# Mutations in a minibinder against ADP-ribose pyrophosphatase

Target, ADP-ribose pyrophosphatase: MRKSDNLPVTFTKSDVEIIARETRYRGFFSLDVYRFRHRLFNGEMSGEVKREIFERGHAAVLLPFDPERDEVVLVEQIRIAAYDTSVTPWLLEMVAGMIEEGETIEAVARREAMEEAGLTVGRTRPVISYLASPGGTSERSSILVGEVDATTR

Starting minibinder: MTSEEALLLFLILLDQGLLPAPDHPVGERITPSGPRRIRQFRLEDVITADFGGIIVTEEIQELIREEFERIRDFR

Modelled complex:
């Protein structure tokens, strides 16, 4: 499949040929090597490229907001990945969890709020979805604000 | 910048784990993925926080407050 002689302003997935996705390590998450070719900006196809991609799934993230008290609830936990790159690896974060097959973002947010903070979530509002760190992972983070009673843990 | 855009910025900053830990936790929980310490904040204290050296201007802070007022008043 060849692009037209006029290079497009926007390349698409059709400009990529996936040769293989190979798991090199499989633990709780996986590290995959993608082998692929892609359209170069001059219109020709690249040689084979290899990239190591951390596959951990996608995250649902919730800011628990108590509108009556004008308060928010956050959780503190150790993040070993921040050991050398933050003042402390104990980070203060919103409630979050990995989305499993068949779950909606909202369902994960409600489940994780109960598990992590003991909170029952009322009304939610989805706010943004974005790529967490596309140079090294396929993870998308999706953030909601959810109404809670901060005293009912 | 709109109030909606200011809320997006605010939530992305929070998602990066940049908020410094404050005074006192309100509880602890043990989850399958490890222990969590639960922290409760006045929203104003988070809006005006220093996010790892990133200073959110007063104008942007006000837009964030406006969006939370909309969320509160909602329906």
């Amino acid at each position: 499949m060849r692009k037209s002689d006029n290079l497009p302003v926007t390349f698409t997935k059709s400009d990529v040929e996936i040769i293989a996705r190979e798991t090199r390590y499989r633990g709780f998450f996986s590290l995959d090597v993608y082998r692929f070719r892609h359209r170069l900006f001059n219109g020709e196809m690249s040689g084979e490229v290899k990239r190591e991609i951390f596959e951990r799934g996608h995250a649902a993230v919730l800011l628990p907001f108590d509108p009556e008290r004008d308060e928010v609830v956050l959780v503190e936990q150790i993040r070993i990945a921040a050991y050398d790159t933050s003042v402390t690896p104990w980070l203060l974060e919103m409630v979050a969890g990995m989305i499993e097959e068949g779950e909606t973002i909202e369902a994960v947010a409600r489940r994780e709020a109960m598990e992590e903070a003991g909170l029952t979530v009322g009304r939610t509002r989805p706010v943004i979805s974005y790529l967490a760190s596309p140079g090294g992972t396929s993870e998308r983070s999706s953030i909601l604000v959810g109404e809670v009673d901060a005293t009912t843990r | 910048m709109t109030s909606e855009e200011a809320l997006l910025l605010f939530l992305i900053l929070l998602d990066q784990g940049l908020l410094p830990a404050p005074d006192h936790p309100v509880g602890e929980r043990i989850t399958p993925s490890g222990p969590r310490r639960i922290r409760q904040f006045r929203l104003e204290d988070v809006i005006t926080a220093d996010f790892g050296g990133i200073i959110v201007t007063e104008e942007i802070q006000e837009l964030i407050r406006e969006e939370f007022e909309r969320i509160r008043d909602f329906r």

All structures and effects on binding were predicted by computer, not measured.

## Round 1: L43R

L43R changed Leu43 in the binder's second helix, which rested against target Phe65 and Asp70. The predicted call was weaker binding than the parent (the best design so far), so the mutation was dropped.

Arg43 kept those contacts and added a salt bridge to Asp70, while contacts shifted elsewhere in the binder. The charge pair probably did not make up for losing a compact hydrophobic group beside Phe65.

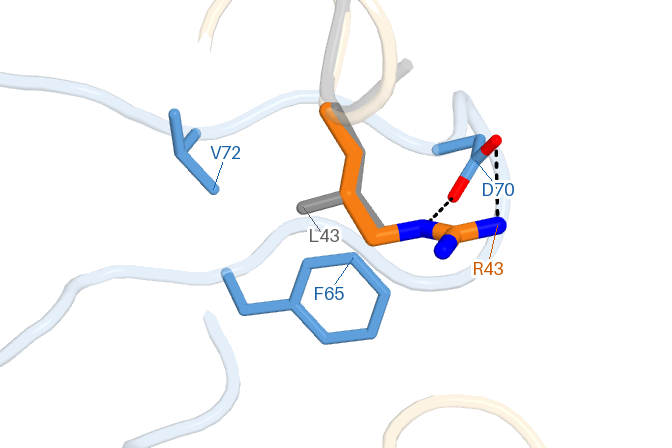
L43R, with the old side chain in gray, the new one in orange, and target Phe65, Asp70 and Val72 in blue. The close-ups each come from a single predicted structure, whose polar contacts are dashed; only those that persist from model to model count as bonds in the text.

## Round 2: D15P

Binder Asp15, in the first helix, hydrogen-bonded to target Tyr130 and Ser141 and touched Val61, Met94 and Ile143. With D15P in place, predicted binding fell, and Asp15 stayed.

Proline made none of those contacts and only grazed target Leu91 and Leu92. Its side chain cannot form hydrogen bonds, and it tends to distort helices, so either effect may have contributed.

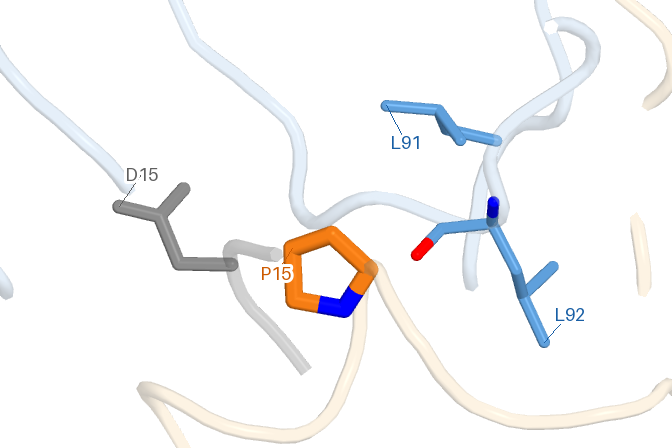
D15P near target Leu91 and Leu92, with the old binder overlaid on the new pose.

## Round 3: F68H

Phe68, in the binder's third helix, lay against target Leu63 and Phe65. Compared with the parent, F68H was predicted to reduce affinity sharply and was rejected.

His68 reached only Phe65, and binder Leu7, Leu11 and Leu43 each lost a hydrophobic contact. The smaller, more polar ring probably suited this oily patch poorly.

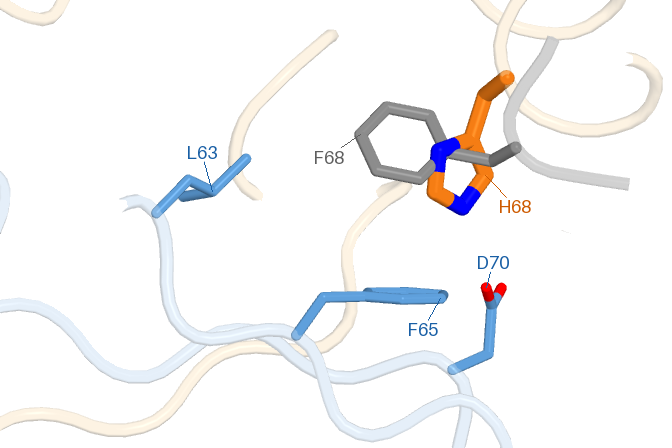
F68H with target Leu63, Phe65 and Asp70.

## Round 4: F41L

F41L altered the binder's second strand, where Phe41 shared a backbone hydrogen bond with target Val72 and contacted Val72, Leu74 and Leu92. The prediction was stronger binding, and this variant became the parent.

Leu41 kept the backbone bond but packed only against Leu74. The contacts alone did not explain the gain, though a smaller side chain may have fitted more easily beside the paired strands.

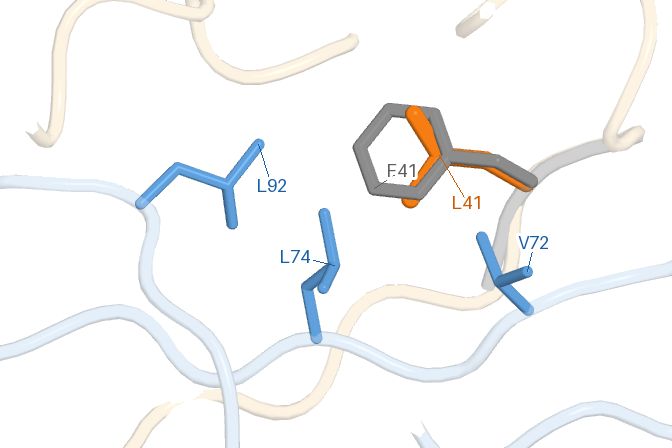
F41L with target Val72, Leu74 and Leu92.

## Round 5: V26D

Val26, in the binder's first strand, touched target Arg153. With V26D in place, modelled binding stayed about level, and the parent was kept.

Asp26 found no steady partner despite the nearby positive charge, and binder Arg37 lost its salt bridge to target Glu76. The valine contact apparently contributed little.

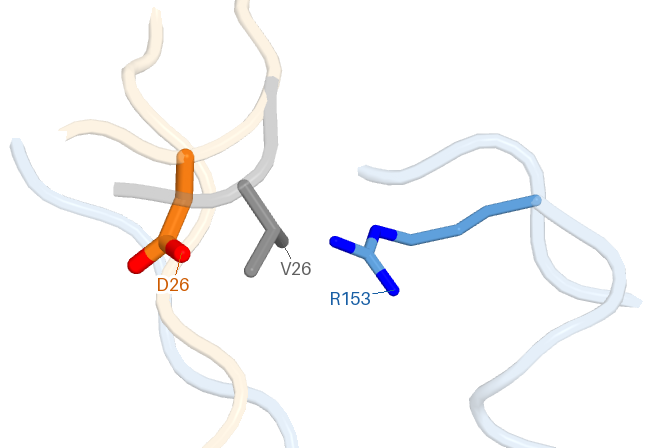
V26D with target Arg153.

## Round 6: F68E

F68E put an acid in place of binder Phe68, the ring covering target Leu63 and Phe65. Relative to the parent, it was predicted to reduce affinity greatly and was discarded.

Glu68 still touched Phe65 but lost Leu63 and sat near the negative charge of target Asp70. Poorer hydrophobic packing and charge repulsion were both plausible costs.

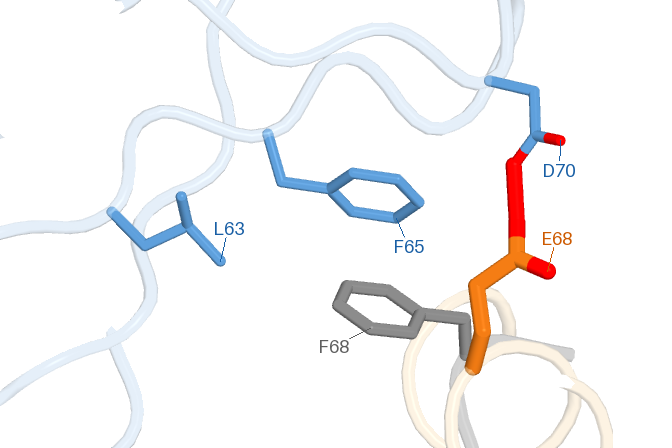
F68E with target Leu63, Phe65 and Asp70.

## Round 7: I71D

I71D changed Ile71 in the binder's third helix, which leaned on target Phe65 and made a backbone hydrogen bond to Arg123. The computed verdict was much weaker binding, so isoleucine remained.

Asp71 merely brushed target Arg123 and Thr124, and binder Arg72 lost its hold on target Pro67. A short, charged side chain probably could not seat this helix against Phe65.

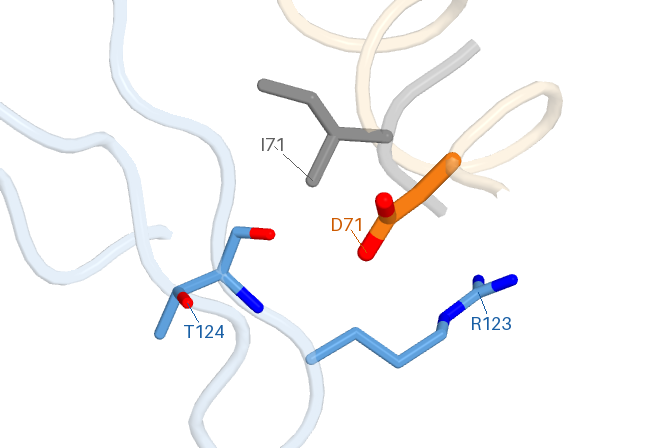
I71D near target Arg123 and Thr124, with the old binder overlaid on the new pose.

## Round 8: L11V

Leu11, in the binder's first helix, nestled among target Leu63, Val127 and Ile143. With L11V, predicted binding held roughly steady, and the parent stood.

The shorter valine gave up Leu63 but still reached Val127 and Ile143, which seemed to be enough hydrophobic contact here.

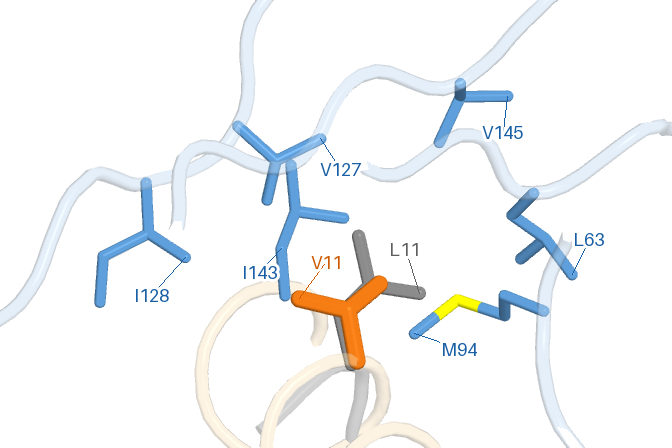
L11V among target residues including Leu63, Val127 and Ile143.

## Round 9: F68Y

F68Y added a hydroxyl to binder Phe68, whose ring met target Leu63 and Phe65. Against the parent, it was predicted to lower affinity steeply and was set aside.

Tyr68 retained both contacts, so its own packing did not explain the drop, although binder Leu7 lost target Val127 and binder Leu43 no longer packed against target Asp70. Together, the histidine, glutamate and tyrosine results suggested that this site tolerated polar groups poorly.

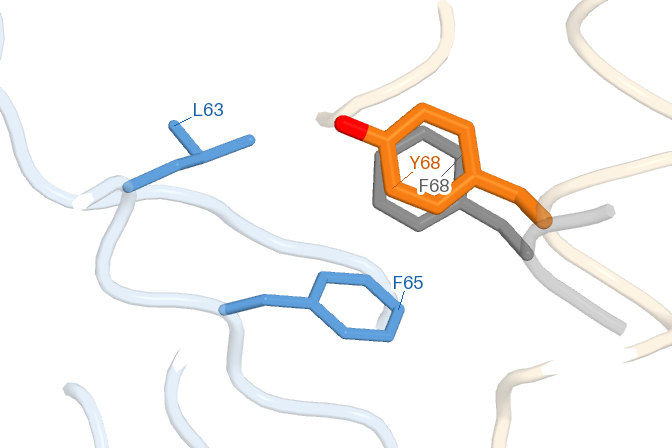
F68Y with target Leu63 and Phe65.

## Round 10: R75Q

R75Q replaced the binder's C-terminal Arg75, which made only glancing contact with target Arg123. The predicted call was essentially unchanged binding, and the mutation was not adopted.

Gln75 removed a positive charge near Arg123 and hydrogen-bonded to target Glu147. Such a bond may be worth little at a chain end, where motion and water compete with it.

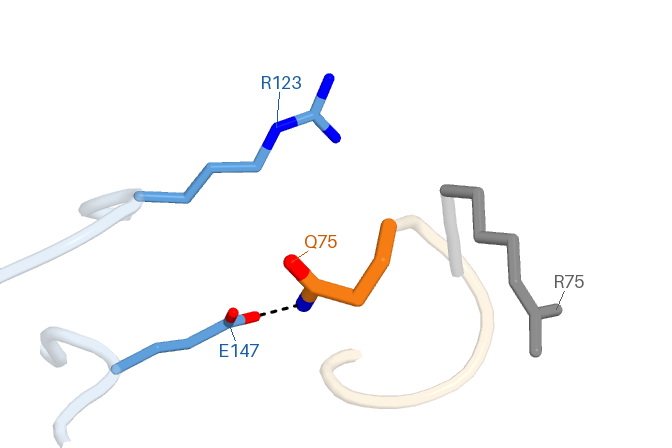
R75Q with target Arg123 and Glu147.

## Round 11: R39Y

Arg39, in the binder's second strand, paired through its backbone with target Leu74, formed a salt bridge with Glu76 and touched Leu92. With R39Y in place, predicted binding rose, and R39Y/F41L became the parent.

Tyr39 preserved the backbone pairing and the Leu92 contact, and it both hydrogen-bonded to Glu76 and lay against it. A rigid ring with a polar tip probably matched this mixed surface better than a flexible, charged chain.

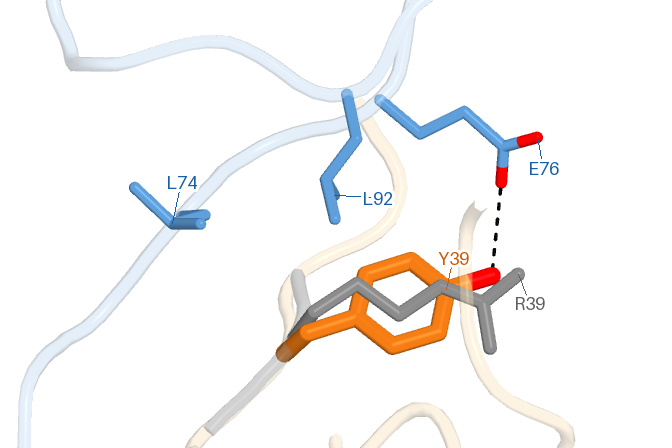
R39Y with target Leu74, Glu76 and Leu92.

## Round 12: Q16L

In this parent, Gln16 of the binder's first helix only skimmed target Tyr130. Q16L was predicted to roughly preserve affinity and was not carried forward.

Leu16 had no lasting contact with the target, while binder Leu14 picked up target Leu63. Position 16 appeared to be peripheral.

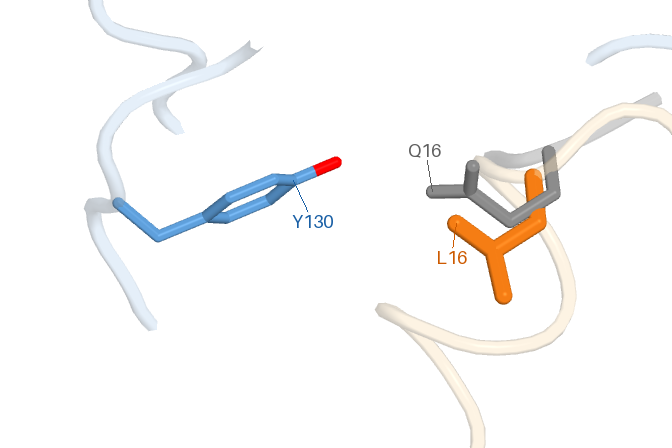
Q16L with target Tyr130.

## Round 13: Q40R

Q40R changed Gln40 in the binder's second strand, which hydrogen-bonded to target Glu71 and touched Ala150. The prediction showed no clear effect on binding, so glutamine stayed.

Arg40 formed a salt bridge with Glu71 but also approached target Arg69, and binder Arg36 lost its hydrogen bond to target Gln77. The gains and costs may have cancelled.

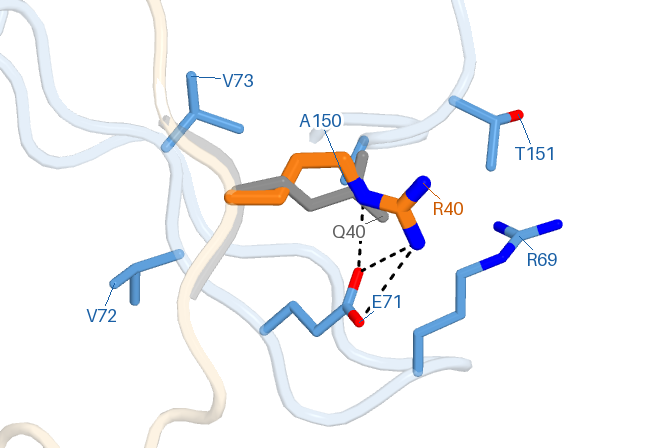
Q40R among target residues including Arg69, Glu71 and Ala150.

## Round 14: P32K

Pro32, in a binder loop, rested on target Glu115. With P32K in place, computed binding hardly moved, and the parent was retained.

Lys32 made no stable contact with the target. Placing opposite charges near each other did not ensure a salt bridge, and the proline contact seemed dispensable.

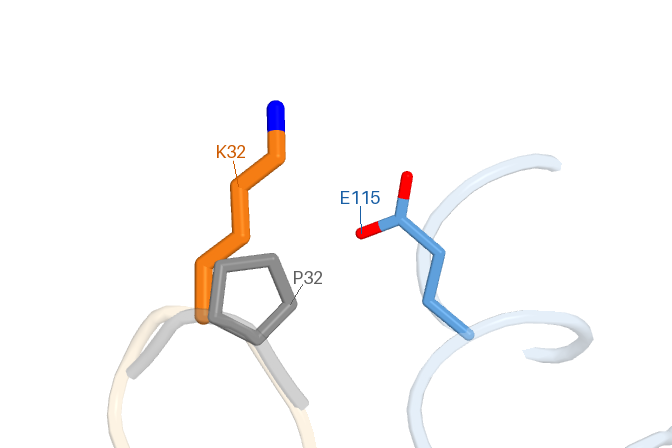
P32K with target Glu115.

## Round 15: R36W

Arg36, in the binder's second strand, lay along target Val75, Gln77 and Glu116, with a hydrogen bond to Gln77 and a salt bridge to Glu116. R36W was predicted to leave affinity close to the parent's and was not kept.

Trp36 covered the same residues without either polar bond. Its broad ring may have compensated through packing.

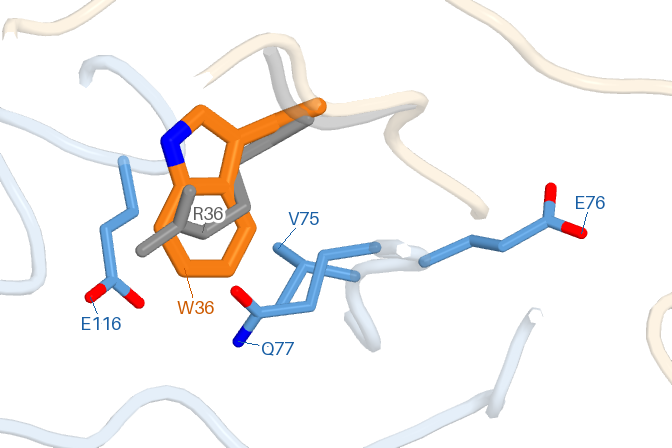
R36W with target Val75, Glu76, Gln77 and Glu116.

## Round 16: R72Y

R72Y replaced Arg72 in the binder's third helix, which touched target Pro67, hydrogen-bonded to its backbone and formed a salt bridge with Asp70. The predicted call was similar binding, leaving the parent in place.

Tyr72 traded the polar bonds for contact with target Phe65, Val145 and Glu147 while keeping Pro67, but binder Ile71 lost Phe65. The exchange appeared roughly even.

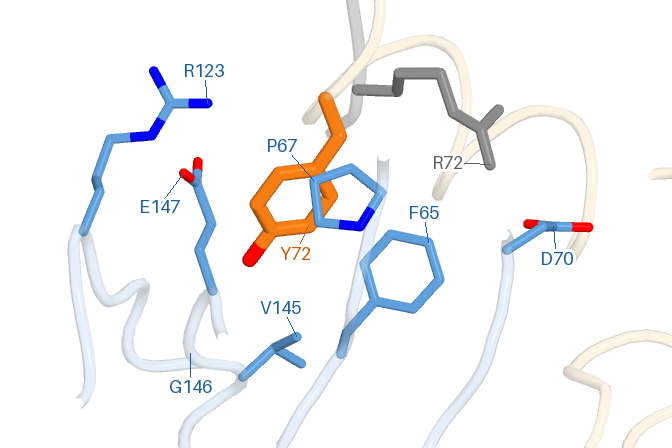
R72Y among target residues including Phe65, Pro67, Asp70, Val145 and Glu147.

## The best design

The best design in the series carried R39Y/F41L. It was predicted to bind far better than the starting sequence, and its interface was modelled with confidence.

Its sequence: MTSEEALLLFLILLDQGLLPAPDHPVGERITPSGPRRIYQLRLEDVITADFGGIIVTEEIQELIREEFERIRDFR

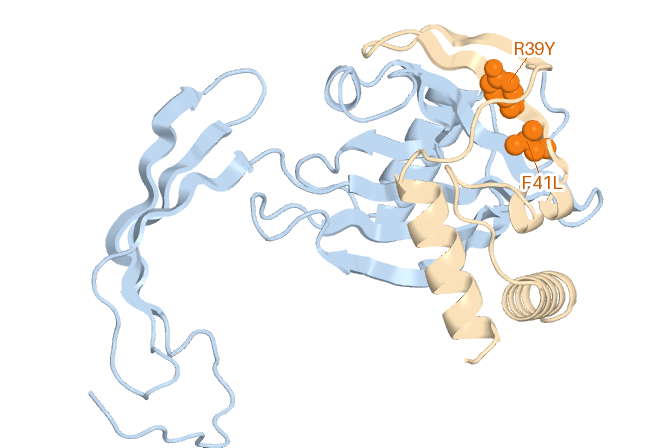
The whole complex, with the target in pale blue, the binder in pale orange and the R39Y/F41L side chains as orange spheres.

## What this target wants from a binder

The predictions favored nonpolar cover over target Leu63 and Phe65, supplied by binder Phe68, Ile71 and Leu43. Phenylalanine far outranked every alternative tried at 68, even tyrosine. In the binder's first helix, they favored Asp15, hydrogen-bonded to target Tyr130, over proline, and accepted either leucine or valine at 11.

Binder residues 37, 39 and 41 formed backbone hydrogen bonds with target Glu76, Leu74 and Val72, respectively. Along this strand, the predictions preferred tyrosine to arginine at 39 and leucine to phenylalanine at 41. The substitutions tried at binder positions 16, 26, 32, 36, 40, 72 and 75 made little predicted difference.

The changes to avoid, by these predictions, were polar or charged side chains facing target Phe65 from binder positions 43, 68 and 71, and proline at 15. Neither new salt bridge, from binder position 40 or 43, improved predicted binding, so hydrophobic fit and well-matched side chains on the paired strand looked like the better priorities.